The target is the antitoxin HicB from Companilactobacillus.

Target sequence: MKNGILLYPVIISEYNDDGHYYVATSPNIPGMITQGTTLTDTAYWTEDAIATMINGSDYPETVDPSNWKLKDNDKLVYITVDMTRWIKKNTRTVKKTITVPEYISNLAKKNNINVSKVATDALKRALNIDDD

Starting binder sequence: SLKEEFKKAKNEEEFIKLVKKFYKKFYEAQKNGKQPEIDEEDVKALAKVGEEIVGHRQFERLLKRILKALQ

Predicted starting complex, target first:
Amino acid sequence: MKNGILLYPVIISEYNDDGHYYVATSPNIPGMITQGTTLTDTAYWTEDAIATMINGSDYPETVDPSNWKLKDNDKLVYITVDMTRWIKKNTRTVKKTITVPEYISNLAKKNNINVSKVATDALKRALNIDDD
Amino acid sequence: SLKEEFKKAKNEEEFIKLVKKFYKKFYEAQKNGKQPEIDEEDVKALAKVGEEIVGHRQFERLLKRILKALQ
Repeated sequence: MKNGILLYPVIISEYNDDGHYYVATSPNIPGMITQGTTLTDTAYWTEDAIATMINGSDYPETVDPSNWKLKDNDKLVYITVDMTRWIKKNTRTVKKTITVPEYISNLAKKNNINVSKVATDALKRALNIDDD
Repeated sequence: SLKEEFKKAKNEEEFIKLVKKFYKKFYEAQKNGKQPEIDEEDVKALAKVGEEIVGHRQFERLLKRILKALQ
């Protein structure tokens, strides 16, 4: 499971009408909206916003933004998205019921084996996932 | 415009109702074969009020949940 880092064009609009802030949107990621108080902060949160929107579906192709209409207060910003890193950081634990031979179960209990950790590590290896 | 309604929202429940109205306007325009003219003031208000009520980490998850429900 190796995907390179994804790259998406984003429109970051600057406003000063109710304090100083930025709003990020992208026609490449319909419905994605986020906000920040600096350009850097907004770009930082935009990666999380994109990852959230596309997680669980086929990742959109990068769209050529050449025909996007930008206002005077807009900047076109390319945002990198590392979905593998994002998924690792944002995953939750789920229960899975497994069947194992009784003698293995008894030995694991006797030796205080953390079955969930062992199973997780084995799955990561089978999926070629690096936990660094 | 939903700007003034967003400013009055005090909790997540009220905010969710307004986001649904916002996205429904978008889909209604598309249904009629029109490019939706998204009100910039609505987008700004949604972004600011949403961040204040829900915070960055939960904000986008909330938007995704609403978008998915409207399909």

Every structure here is computed, and every effect rests on a prediction model's score for the interface, so neither comes from measurement.

Round 1. What does K64Y, in the binder's fourth helix, do to the starting design?

Prediction: It ranks far worse, and the starting design remains the template. K64 lies against target T52 and M53 and hydrogen bonds to the backbone of T52 and N55. With a rigid aromatic ring replacing this flexible chain, the model cannot place the binder with confidence, so there are no reliable new contacts to explain the drop.

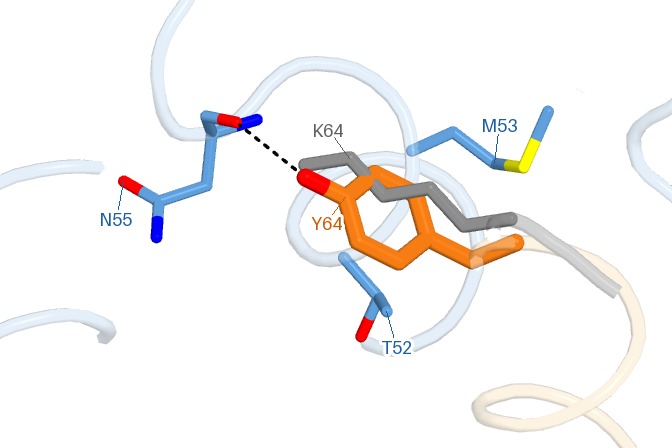
K64Y beside target T52, M53 and N55, with the old side chain in gray, the new one in orange and target residues in blue. Each close-up shows one of several predicted models, with close polar atoms joined by dashes; the text goes by what most predictions agree on, which may be fewer bonds.

Round 2. How does the binder fare with Y23R in helix 2 and R57G in helix 4?

Prediction: The pair is far inferior by the score and is dropped. Y23 rests on target G31 and hydrogen bonds to its backbone, while R57 leans on target W45. The variant has no dependable docked position. Losing the ring could matter, as could a glycine that removes a side chain and tends to loosen a helix, but the two effects cannot be separated.

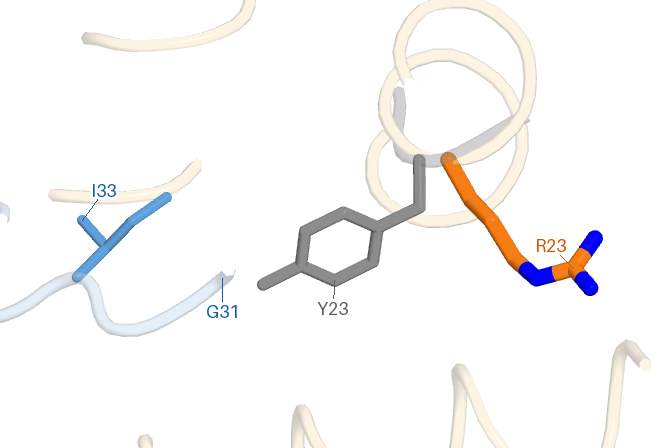
Y23R near target G31 and I33, with the variant laid onto the template's pose.

Round 3. What follows from reversing a charge in helix 4 with E60R?

Prediction: Predicted binding is reduced, so the template stays. E60 hydrogen bonds to the backbone of target I33 and packs against A49, T52 and M53. Arginine keeps only A49 from that set, reaching instead to target W45 and forming a salt bridge with D48. Binder L67 also leaves target G31. The new charge pair apparently does not make up for what is given away.

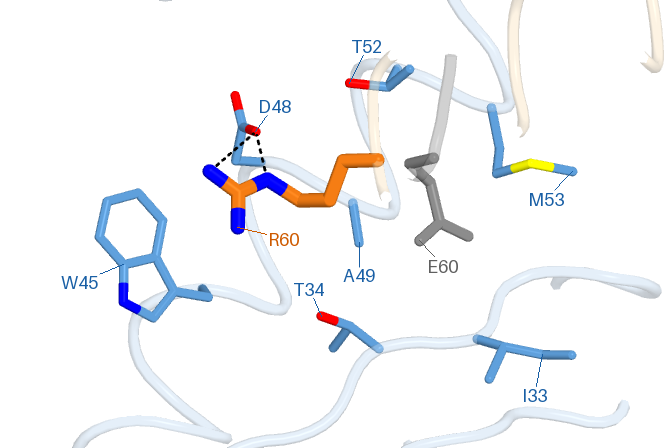
E60R among target I33, T34, W45, D48, A49, T52 and M53.

Round 4. What about E60H at the same position?

Prediction: This ranks better and becomes the template. H60 hydrogen bonds to target T34, D48 and the backbone of A49, and packs against all three as well as W45 and T52. Like arginine, it gives up I33 and M53, so those losses alone do not explain round 3. A compact ring that can both donate and accept hydrogen bonds seems to suit this partly polar site. Elsewhere, binder F26 gains target T25, G31 and I33, while binder F22 and V43 lose I33 and L67 loses G31.

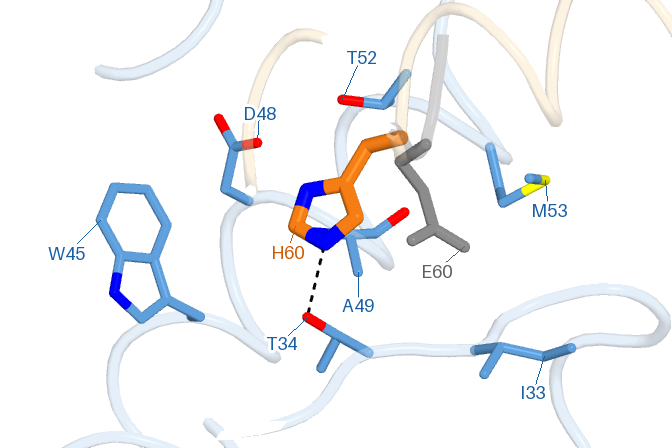
E60H with target I33, T34, W45, D48, A49, T52 and M53 around it.

Round 5. What is the effect of E40M and L46Y, both in helix 3?

Prediction: Together they are expected to hurt badly, and neither is kept. E40 packs and hydrogen bonds with target Y15 and forms a salt bridge with target K71, whereas uncharged methionine only grazes the two. Y46 touches target I33, as leucine does. A few contacts appear elsewhere, but binder F26 loses those it has just gained. The missing polar bonds are a plausible cause, though the bulkier tyrosine may contribute.

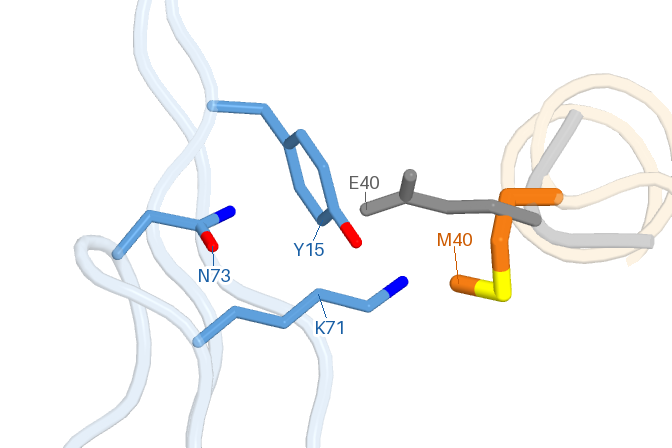
E40M near target Y15, K71 and N73.

Round 6. How does K64M compare with the template?

Prediction: It is inferior by the score and is set aside. Methionine still packs against target T52 and M53, but it lacks the hydrogen bonds that K64 makes in this template to the backbone of M53 and N55. Contacts also shuffle around target P30 and I33. The result suggests that a nonpolar chain of similar length does only part of lysine's job.

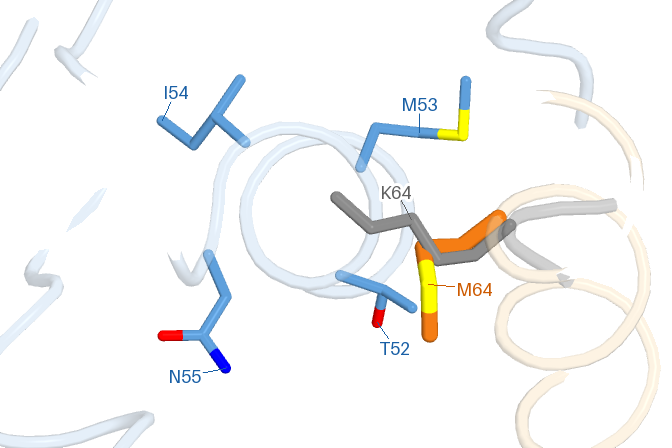
K64M alongside target T52, M53, I54 and N55.

Round 7. What happens with E37D, in a binder loop, and L63Q, in helix 4?

Prediction: Predicted binding is improved, and both changes enter the template. Position 37 has no lasting contact with the target as either residue. L63 only brushes target G31, I33 and M53, while Q63 packs against M53 and hydrogen bonds to the backbone of I33. Binder F22 and V43 regain I33, and F26 trades T25 and I33 for P30. An amide pairing with available backbone is an appealing explanation, but neither change is tested alone.

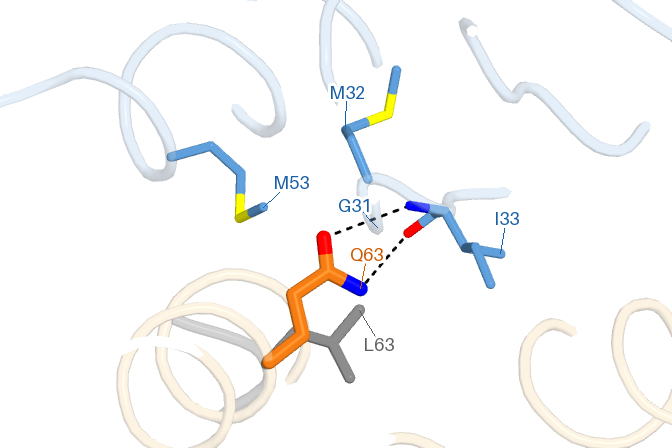
L63Q next to target G31, M32, I33 and M53.

Round 8. What does K64Y do on the current template?

Prediction: Predicted binding is essentially unchanged, and the template keeps K64. Tyrosine preserves the packing on target T52 and M53 and the hydrogen bond to the backbone of N55, losing the one to T52. That retained bond may be why it is tolerated where methionine is not. The contrast with round 1 shows that the effect of a change can depend heavily on the rest of the binder.

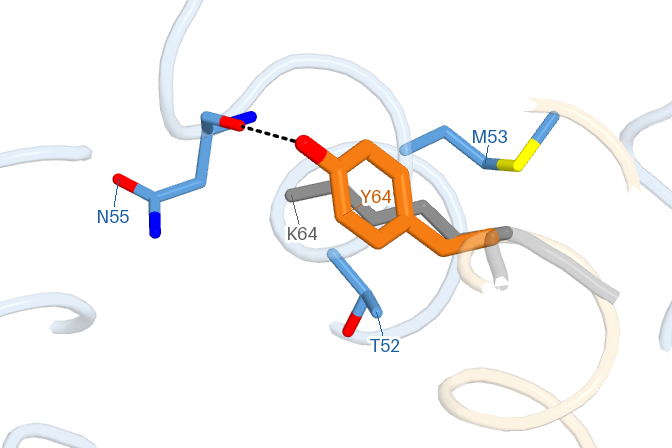
K64Y on the current template, near target T52, M53 and N55.

Round 9. What if V43K, in helix 3, accompanies K64Y?

Prediction: The combination ranks worse and is not adopted. V43 makes a nonpolar contact with target I33. Lysine keeps it and adds target V23, but brings a positive charge close to target K71. Y64 now touches only target M53 and has no backbone hydrogen bond. Since K64Y alone is neutral on this template, adding V43K appears responsible, perhaps through charge repulsion or by disturbing the fit at position 64.

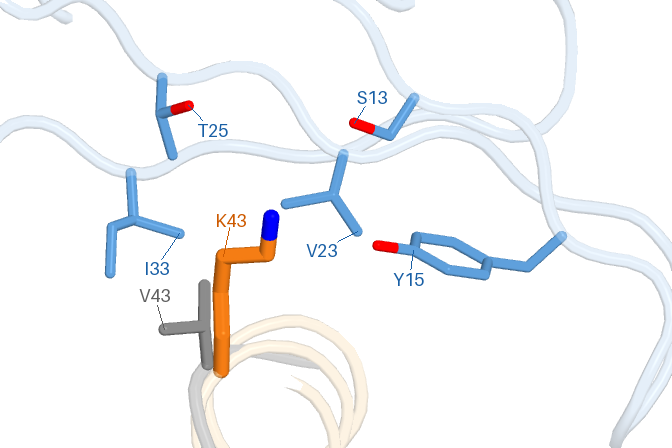
V43K among target S13, Y15, V23, T25 and I33.

Round 10. How does the score respond to E40F?

Prediction: The variant is inferior, so E40 stays. Phenylalanine hardly reaches target Y15 or K71 and can replace neither the hydrogen bond to the first nor the salt bridge to the second. With no second change to confuse matters, this supports the idea that the site favors a carboxylate over a hydrophobic group.

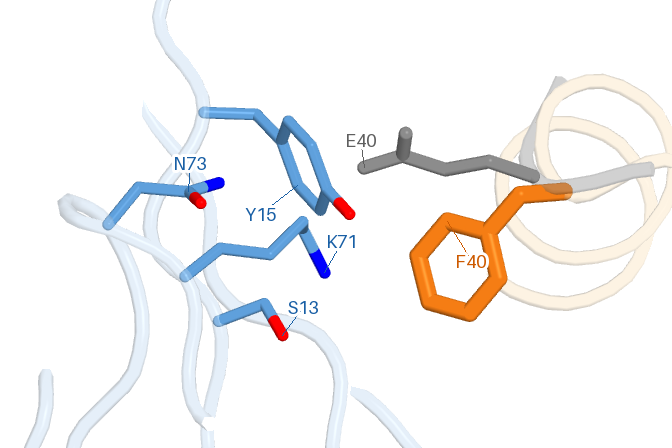
E40F near target S13, Y15, K71 and N73.

Round 11. What comes of removing a hydroxyl with Y23F?

Prediction: The change is expected to hurt and is discarded. The ring still rests on target G31, but the hydrogen bond to that residue's backbone disappears. Because the two side chains differ only by the hydroxyl, that bond is the likely source of tyrosine's advantage.

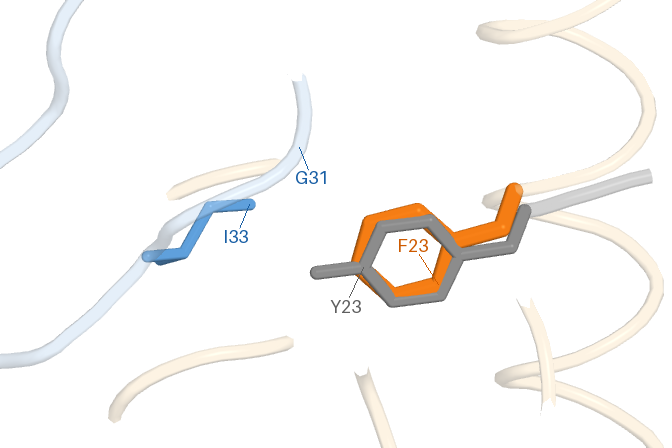
Y23F beside target G31 and I33.

Round 12. Where does Q63F leave the design?

Prediction: It ranks far worse, and the template retains Q63. Phenylalanine packs against target I33 but loses glutamine's hydrogen bond to the I33 backbone and its contact with M53. Binder L67 comes away from target G31, and a few new contacts, including a hydrogen bond from binder R61 to target N90, do not rescue the result. In line with round 7, position 63 seems to favor a polar amide despite its hydrophobic neighbors.

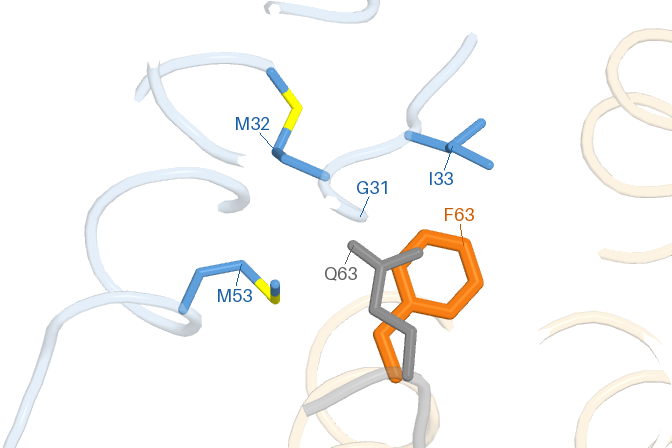
Q63F with target G31, M32, I33 and M53.

Round 13. What is the effect of H56Y in helix 4?

Prediction: Predicted binding is sharply reduced, so H56 remains. Both residues hydrogen bond to the backbone of target Q35 and pack against W45. Tyrosine also packs against Q35, while binder E51 loses its contact there. The larger ring may crowd the site, but these modest differences do not explain so large a drop.

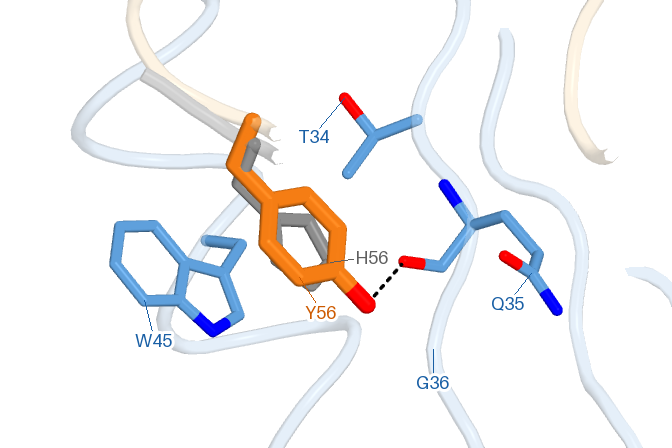
H56Y near target T34, Q35, G36 and W45.

Round 14. How does E51S, in helix 3, compare?

Prediction: It ranks about level with the template and is not carried forward. E51 packs against target Q35, and serine keeps that contact while adding a hydrogen bond to it. The extra bond brings no evident benefit, possibly because it only replaces bonds to water.

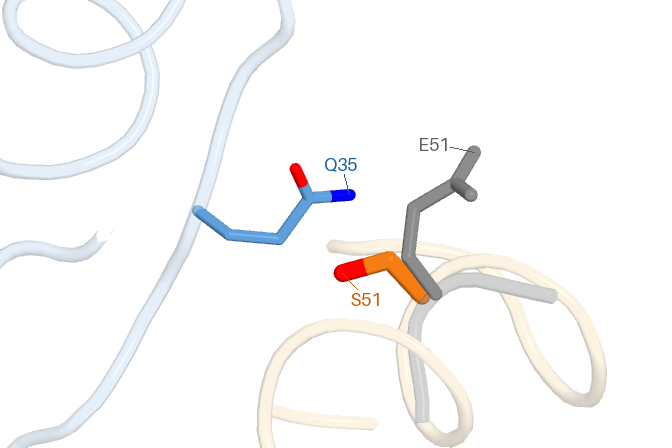
E51S next to target Q35.

Round 15. What do E40W in helix 3 and R61Y in helix 4 do together?

Prediction: The pair is expected to hurt, leaving the template as it is. W40 packs against target T25 and gives up glutamate's interactions with Y15 and K71. R61 only skims target T52 and N90, whereas Y61 settles against T52. The result agrees with the other replacements of E40, although a share for R61Y cannot be excluded.

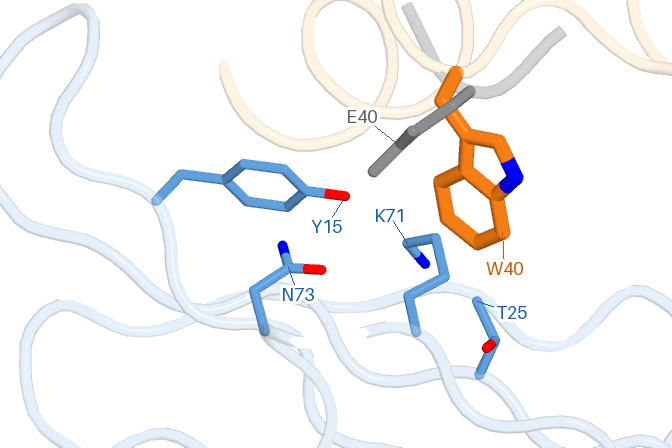
E40W among target Y15, T25, K71 and N73.

Round 16. What does D39T, in the binder loop before helix 3, do?

Prediction: It is superior by the score and becomes the template. Neither aspartate nor threonine holds a steady contact with the target, so the contacts do not explain the gain. An indirect effect on the loop or on local charge near binder E40 is possible.

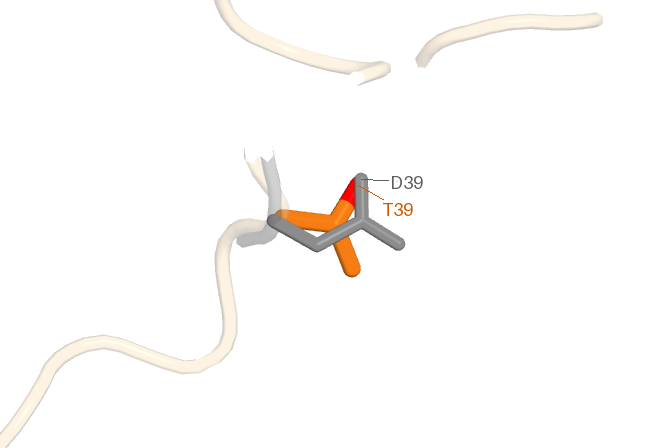
D39T, with no target residue close enough to be drawn.

The best design overall carries E37D, D39T, E60H and L63Q. It ranks far better than the start, and its interface is predicted with confidence.

Final binder sequence: SLKEEFKKAKNEEEFIKLVKKFYKKFYEAQKNGKQPDITEEDVKALAKVGEEIVGHRQFHRLQKRILKALQ

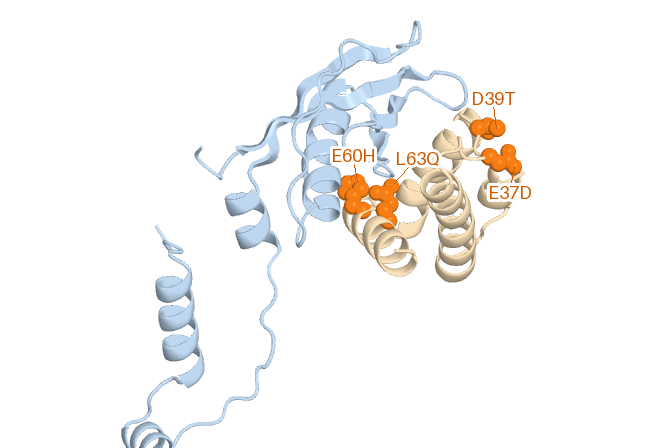
The whole final complex, with the target in pale blue, the binder in pale orange and the side chains that differ from the start as orange spheres.

Against this target, the predictions favor side chains that combine packing with well-placed polar bonds, often to the target's backbone. In binder helix 4, they favor histidine at 56 against target Q35 and W45, histidine at 60 between target T34 and D48, and glutamine at 63 reaching the I33 backbone. Position 64 appears to need a hydrogen bond donor near target N55, and lysine is the more consistent choice. Elsewhere on the binder, they favor tyrosine at 23 for the backbone of target G31, glutamate at 40 for target Y15 and K71, and valine over lysine at 43 against target I33. Threonine is preferred to aspartate at 39, for reasons the contacts leave open.

The modelled interface also includes salt bridges from binder K44, K48 and R57 to target D17, D18 and D48 respectively, and nonpolar packing by binder F22, F26, A47 and L67, though none of these is tested alone. The predictions argue against hydrophobic replacements that erase polar bonds at binder positions 23, 40, 63 and 64, against tyrosine at 56 or arginine at 60, and against a positive charge beside target K71.